# Exploring a minibinder's interface with a tetracycline repressor-like protein

The target is a tetracycline repressor-like C-terminal domain-containing protein from a marine sediment metagenome. Its binding site is a helical surface where nonpolar side chains lie among polar and charged ones.

Target sequence: MNGEPKDGVEQARQLAASAQTEQAMAGVVTFTGLLGAYFKGLIKEGFLRDEALELAIEYQRALLSGLHEGTE

Starting minibinder, 92 residues: SFVDALAEPIYEFAFFLAEIAPSKDAFRRLLRLYLKGLFKRFGVENVDEVREALKERFRTRGTPKFPVDDEELARIFREAFEEAEEEDEDDD

Predicted structure:
């Protein structure tokens, strides 16, 4: 092991972590937009606000369960 | 209640964010961004009550691996709410 390759590897890891964070941030924006669109669609179909909120929350739970199942 | 209905998914999503965040700073940024989206899209105004309900869940059920103290949580909620209001004006 030498310092120059290790330093470059560490810099690459830090850059990758920053890119990962930026991707996650974009994903969160998309995700909340999707939940919002789902919620508004339910309101337009005549659901009460509290009902639409509960359905949107269950939608989030279903999506998170799918992500958890796929992480292994 | 509406407050409890919101606090529960926020609690669950905080654990998911902690799993994918590479650092405490990233986790806090992601949590703020998630809350901003929720507050904007669902029209949440009672953010102090939601924050207190979330704190109670952290106290009684446990915290993700990046714990956030009361002052940090208050800042995150306040910033998310203020930013959500600014984006509503821009979206109009």
């Amino acid at each position: 092991m030498n310092g120059e390759p290790k330093d470059g590897v560490e810099q690459a890891r830090q850059l990758a972590a920053s890119a990962q964070t930026e991707q996650a941030m974009a994903g969160v924006v998309t995700f909340t937009g999707l939940l919002g669109a789902y919620f508004k669609g339910l309101i337009k179909e005549g659901f009460l606000r509290d009902e639409a909120l509960e359905l949107a929350i269950e939608y989030q739970r279903a999506l998170l369960s799918g992500l958890h199942e796929g992480t292994e | 209640s509406f407050v409890d209905a919101l606090a529960e998914p926020i609690y669950e999503f905080a654990f998911f964010l902690a799993e994918i965040a590479p650092s405490k700073d990233a986790f806090r940024r992601l949590l703020r961004l998630y809350l901003k989206g929720l507050f904007k899209r669902f029209g949440v105004e009672n953010v102090d009550e939601v924050r207190e309900a979330l704190k109670e869940r952290f106290r009684t059920r446990g915290t993700p691996k990046f714990p956030v103290d009361d002052e940090e949580l208050a800042r995150i909620f306040r910033e998310a709410f203020e930013e959500a209001e600014e984006e509503d004006e821009d979206d109009d």

The binder meets this site mainly through its first two helices. Each trial makes substitutions in the parent sequence, meaning the best binder so far. All structures and outcomes here are computed, not measured.

1. Q: True or false: the Leu6Met variant would outperform the parent sequence in binding the target? A: False, the two are predicted to roughly tie. Leucine and methionine both rest against target Leu53 from helix 1, so either nonpolar chain appears adequate. Leu6 stays.

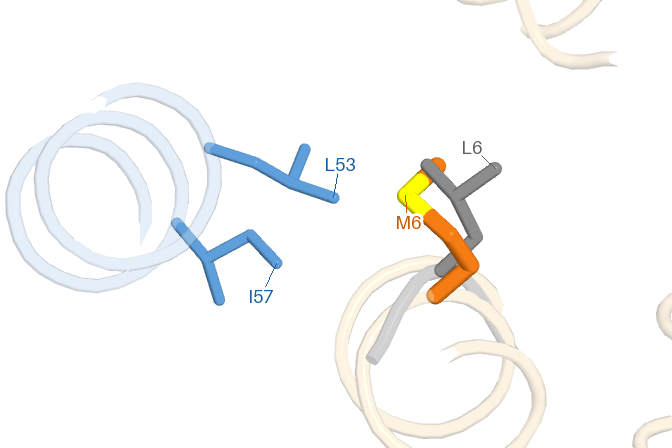
Leu6Met beside target Leu53 and Ile57, with the old side chain gray, the new one orange and target residues blue. Each close-up shows one of several predicted models, with close polar atoms joined by dashes; some don't hold up in repeat predictions, and the text doesn't count them.

2. Q: Is the variant with Phe2Val, Leu33Phe and Tyr34Thr a poorer binder than the parent sequence? A: Yes, it is predicted to be far poorer, and is discarded. In the parent, binder Phe2 touches target Arg49 and Leu53. On binder helix 2, Leu33 covers target Met25, Val28 and Val29, while Tyr34 meets target Thr32 and hydrogen-bonds to Gln60. The variant cannot be placed reliably. Shrinking two aromatics while enlarging the leucine may spoil the fit, but no single substitution can be blamed.

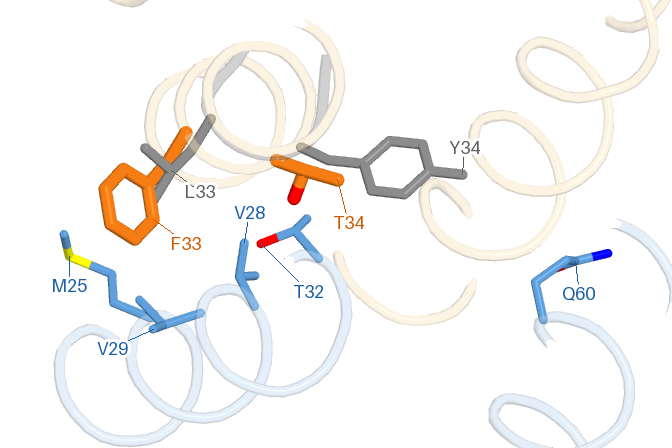
Leu33Phe and Tyr34Thr with target Met25, Val28, Val29, Thr32 and Gln60.

3. Q: What is the binding consequence of Leu30Ala? A: Greatly reduced predicted binding. This helix 2 leucine sits against target Ala24 and Met25, and with alanine no convincing complex emerges. A lone methyl group probably leaves a gap in an important hydrophobic patch. Leu30 stays.

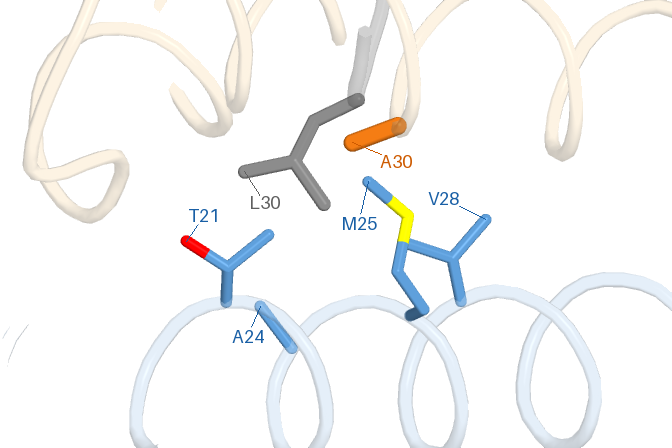
Leu30Ala with target Thr21, Ala24, Met25 and Val28.

4. Q: Can Ala5Lys be regarded as beneficial for engaging the target? A: Yes, the predicted benefit is large. On helix 1, alanine only grazes target Leu53 and Ile57. Lysine lies along target Leu53 and Glu54 and forms a salt bridge with the latter, while binder Phe2 gains contact with target Phe39. Lysine's long hydrocarbon stem and positive tip seem to suit a spot where nonpolar and acidic residues meet. This variant becomes the parent sequence.

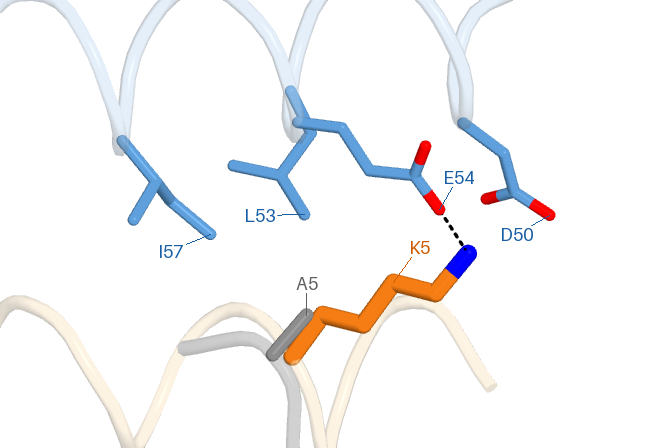
Ala5Lys with target Asp50, Leu53, Glu54 and Ile57.

5. Q: What do Ala26Arg, Arg29Glu and Asp92Leu do to affinity? A: Nothing meaningful; predicted affinity holds steady. On helix 2, Arg26 touches target Thr21 as alanine does, and position 29 only skims target Met25 with either charge. The binder's terminal residue 92 makes no lasting contact. Binder Ile20 loses its backbone hydrogen bond to target Gln20, and binder Leu33 leaves target Val28 and Val29; the contacts do not explain why this costs so little. None of the substitutions is kept.

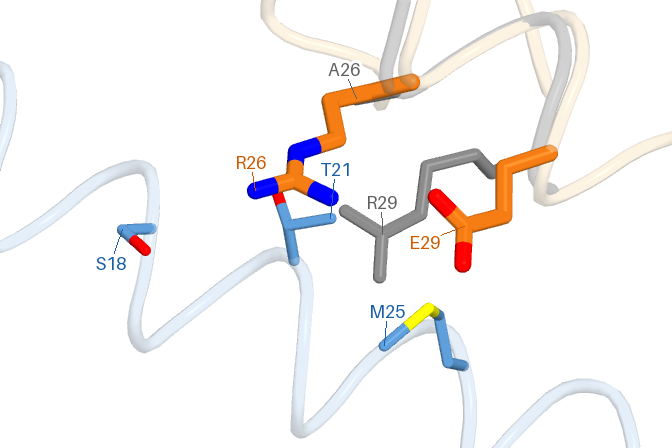
Ala26Arg and Arg29Glu with target Ser18, Thr21 and Met25.

6. Q: True or false: the Asp90Ala variant would outperform the parent sequence? A: False, they are about level in the prediction. Neither residue at this helix 4 position steadily touches the target, which is probably why the charge is dispensable. The parent is unchanged.

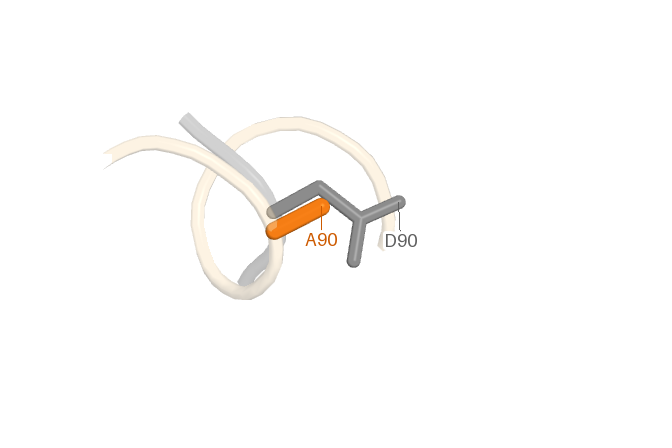
Asp90Ala, with no target residue near enough to draw.

7. Q: Is the variant with Phe16Ile, Pro22Ala and Arg29Phe a poorer binder? A: Yes, it is modelled as poorer, and is dropped. On helix 1, Phe16 spans target Leu64 and Leu67, whereas isoleucine reaches only Leu64. In the following loop, Ala22 retains proline's contact with target Ala17 but not Gln20. Binder Phe2 also loses target Phe39. There are gains: binder Phe29 settles on target Met25, binder Ile20 meets target Ala24, and binder Arg41 hydrogen-bonds to the backbone of target Thr32. Lost aromatic reach or loop stiffness may outweigh these, though the effects cannot be separated.

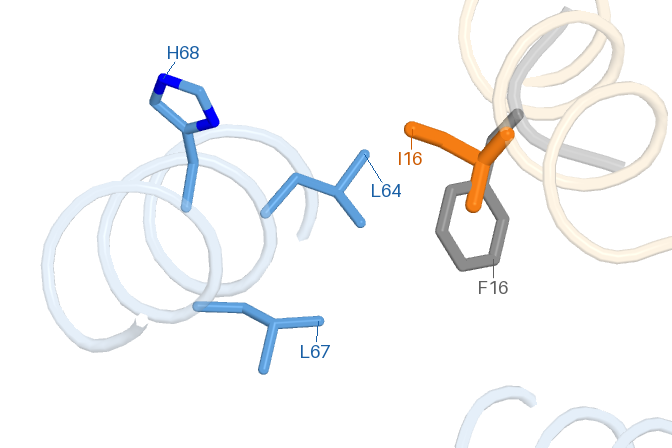
Phe16Ile with target Leu64, Leu67 and His68.

8. Q: What is the binding consequence of Phe42Leu? A: Reduced predicted binding. From helix 2, phenylalanine nestles among target Leu35, Phe39, Leu53 and Ala56, with a backbone hydrogen bond to Arg49. Leucine retains only the Phe39 and Leu53 contacts. Packing also lapses between binder Phe2 and target Phe39, and between binder Glu12 and target Arg61. The smaller side chain probably underfills this pocket. The parent is unchanged.

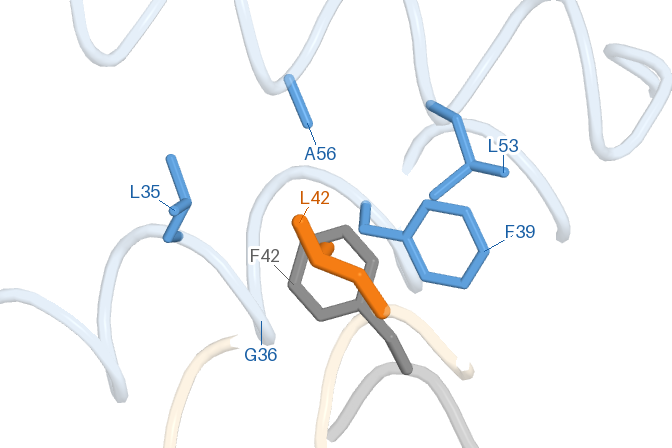
Phe42Leu with target Leu35, Gly36, Phe39, Leu53 and Ala56.

9. Q: Can Phe2Glu be regarded as beneficial? A: No, it is predicted to be inconsequential. At the start of helix 1, the ring touches target Phe39, Arg49 and Leu53. Glutamate keeps the Leu53 contact and forms a salt bridge with Arg49, but sits near the like charge of target Asp50, which now pairs with binder Lys5. These gains and losses plausibly cancel. Phe2 stays.

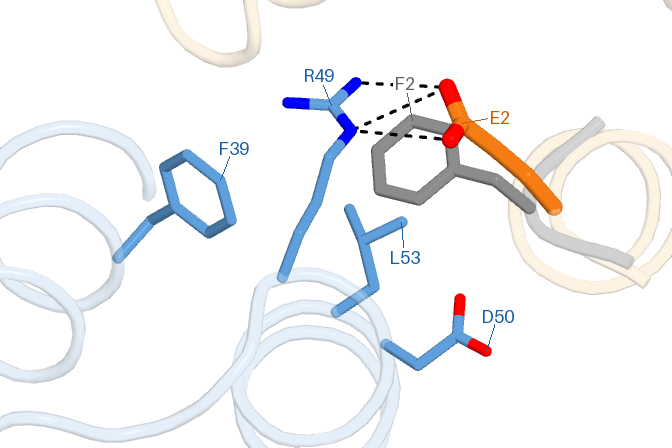
Phe2Glu with target Phe39, Arg49, Asp50 and Leu53.

10. Q: What do Phe13His, Leu30Tyr and Phe42Arg do to affinity? A: They sharply lower predicted affinity, and are discarded. In the parent, Phe13 on helix 1 lies against target Phe31, Gln60 and Leu64, binder Leu30 meets target Ala24 and Met25, and binder Phe42 fills the pocket around target Leu35 and Phe39. The variant has no trustworthy bound arrangement. Burying polar or charged groups in these largely nonpolar places is probably costly, although each substitution's share is unknown.

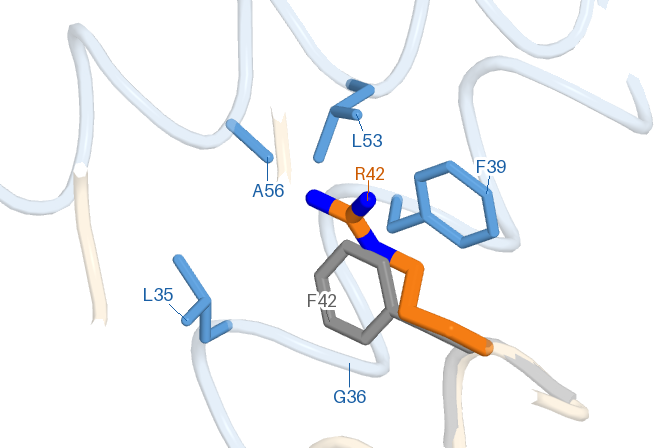
Phe42Arg, with the variant laid onto the parent's pose, beside target Leu35, Gly36, Phe39, Leu53 and Ala56.

11. Q: True or false: the variant with Pro9Leu, Gly37Asn and Phe42Leu would outperform the parent sequence? A: True, it is predicted to bind better. On helix 1, Leu9 preserves proline's contact with target Ile57 and backbone hydrogen bond to Gln60, and adds packing against target Leu35 and Gln60. On helix 2, Asn37 touches and hydrogen-bonds to target Thr32, which glycine scarcely reaches. Binder Leu42 keeps target Phe39 and the backbone bond to Arg49 but gives up Leu35, Leu53 and Ala56. Binder Phe2 gains packing and a backbone hydrogen bond with target Asp50, while binder Lys5 gains target Ile57 and loses its salt bridge to Glu54. Since Phe42Leu alone hurts this same parent, the benefit probably depends on Leu9, Asn37 or both; replacing proline may also steady the helix. All three enter the parent sequence.

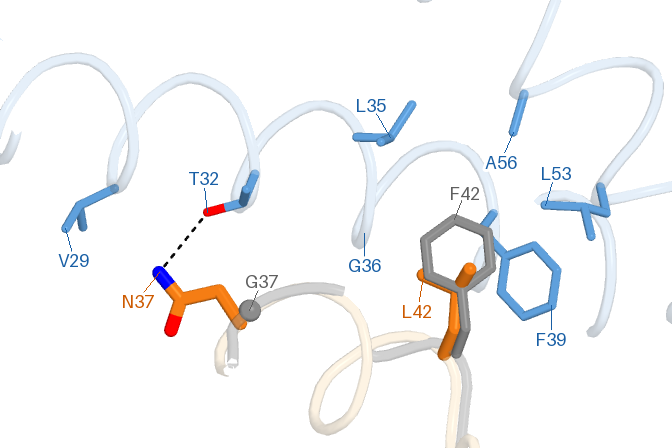
Phe42Leu and Gly37Asn with target residues including Thr32, Leu35, Phe39 and Leu53.

12. Q: Is the Phe2Glu variant a poorer binder than this new parent sequence? A: No, it is predicted to be roughly equivalent. Glutamate keeps contact with target Arg49 and Leu53, trading those with Phe39 and Asp50 for a salt bridge to Arg49. Binder Lys5 pairs with target Asp50, and binder Leu9 loses target Leu35. Charge pairing again seems to offset lost packing. Phe2 stays.

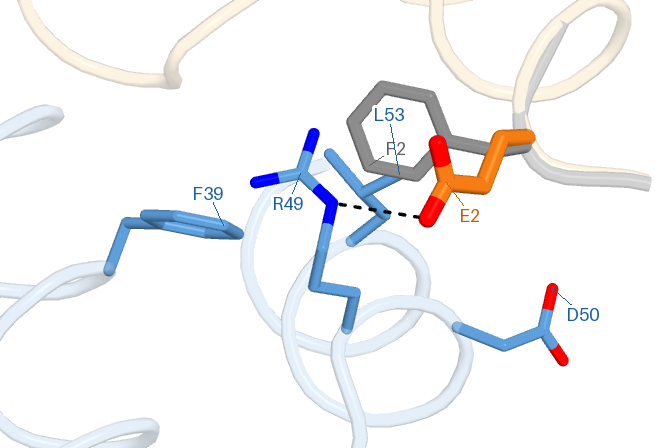
Phe2Glu beside target Phe39, Arg49, Asp50 and Leu53.

13. Q: What is the binding consequence of Val68Leu? A: Essentially unaltered predicted binding. This loop position makes no persistent target contact with either residue, so the extra carbon presumably has nothing to engage. Val68 stays.

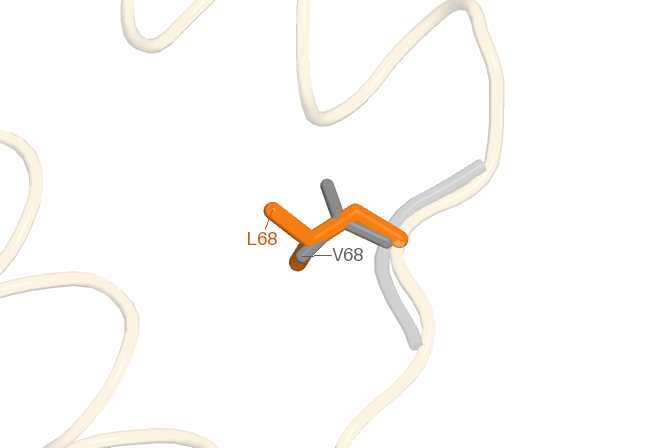
Val68Leu, with no target residue near enough to draw.

14. Q: Can Glu19Lys be regarded as beneficial? A: No, its computed effect is negligible. Both side chains merely brush target His68 from helix 1, apparently too lightly for the charge reversal to matter. Glu19 stays.

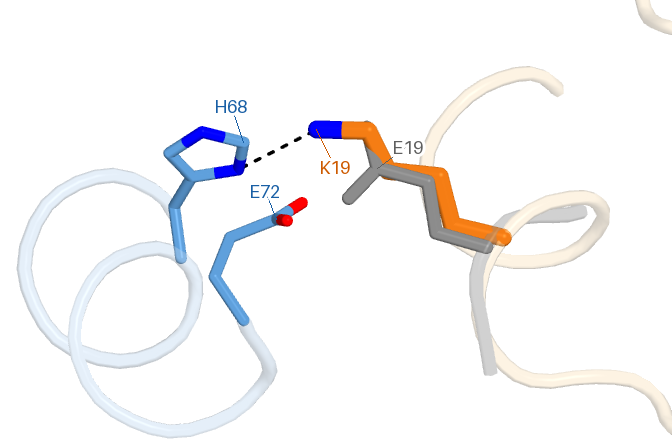
Glu19Lys with target His68 and Glu72.

15. Q: What do Leu6Ile, Phe13Gly and Leu42His do to affinity? A: They lower predicted affinity, and are dropped. Binder Ile6 still meets target Leu53. Binder Gly13 loses the ring's packing against target Phe31, Gln60 and Leu64, leaving only a glancing touch on Gln60. Binder His42 contacts target Leu35 as well as Phe39 but lacks the backbone bond to Arg49. Elsewhere, binder Phe2 loses target Phe39 and Asp50, while binder Glu8 and Tyr34 gain target Ile57 and Phe31, respectively. A cavity and a looser helix at position 13 are plausible causes, but that substitution is not isolated.

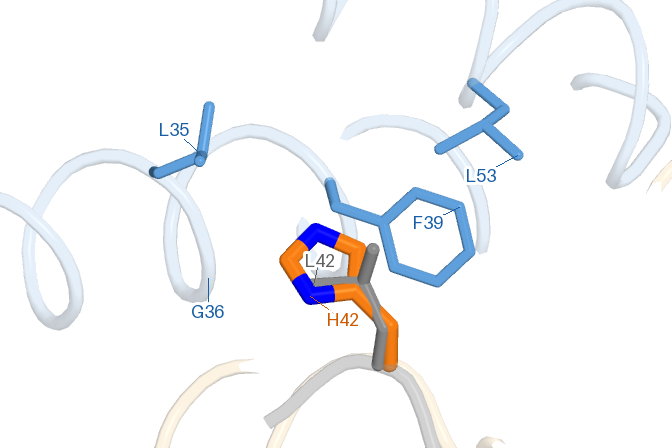
Leu42His with target Leu35, Gly36, Phe39 and Leu53.

16. Q: True or false: the Arg29Ile variant would outperform the parent sequence? A: False, the two are expected to bind about equally. Arginine hardly reaches target Thr21 and Met25 from helix 2, whereas isoleucine rests on Met25. That contact may be too peripheral to help. Arg29 stays.

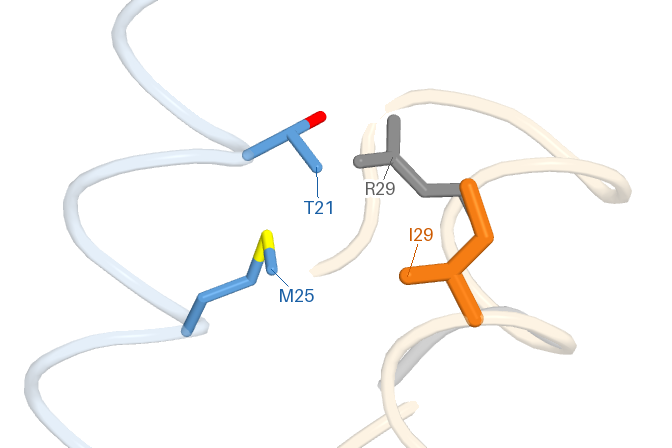
Arg29Ile with target Thr21 and Met25.

The best design overall comes from trial 11. It carries Ala5Lys, Pro9Leu, Gly37Asn and Phe42Leu, has a confidently modelled interface, and is predicted to bind far better than the start.

Final sequence: SFVDKLAELIYEFAFFLAEIAPSKDAFRRLLRLYLKNLFKRLGVENVDEVREALKERFRTRGTPKFPVDDEELARIFREAFEEAEEEDEDDD

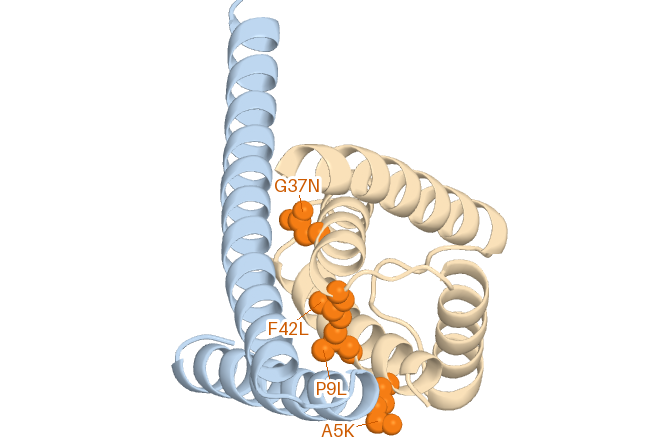
The final complex, with the target pale blue, the binder pale orange and side chains that differ from the start as orange spheres.

For this target, the predictions favor a hydrophobic face spread over two helices. Binder Leu9, Phe13 and Phe16 cover target Leu35, Ile57, Phe31, Leu64 and Leu67, while binder Leu30 and Leu33 cover target Ala24, Met25, Val28 and Val29. Binder position 42 suits a large nonpolar residue against target Phe39: phenylalanine beats leucine in the direct comparison, and leucine advances only alongside Leu9 and Asn37.

Around that face, the predictions favor matched polar groups. Lysine at binder position 5, beside target Leu53 and Glu54, gives the clearest single gain, although its salt bridge does not survive in the final design. Binder Glu8 and Glu12 pair with target Arg61, and binder Tyr34 and Asn37 hydrogen-bond to target Gln60 and Thr32, respectively. Binder position 2 accepts phenylalanine or glutamate, position 6 accepts leucine or methionine, and the single substitutions at 19, 29, 68 and 90 change little. The predictions argue against trimming binder Leu30 and, on the less direct evidence of combined substitutions, against shrinking its aromatics at 13, 16 and 34 or putting polar and charged groups into the hydrophobic face.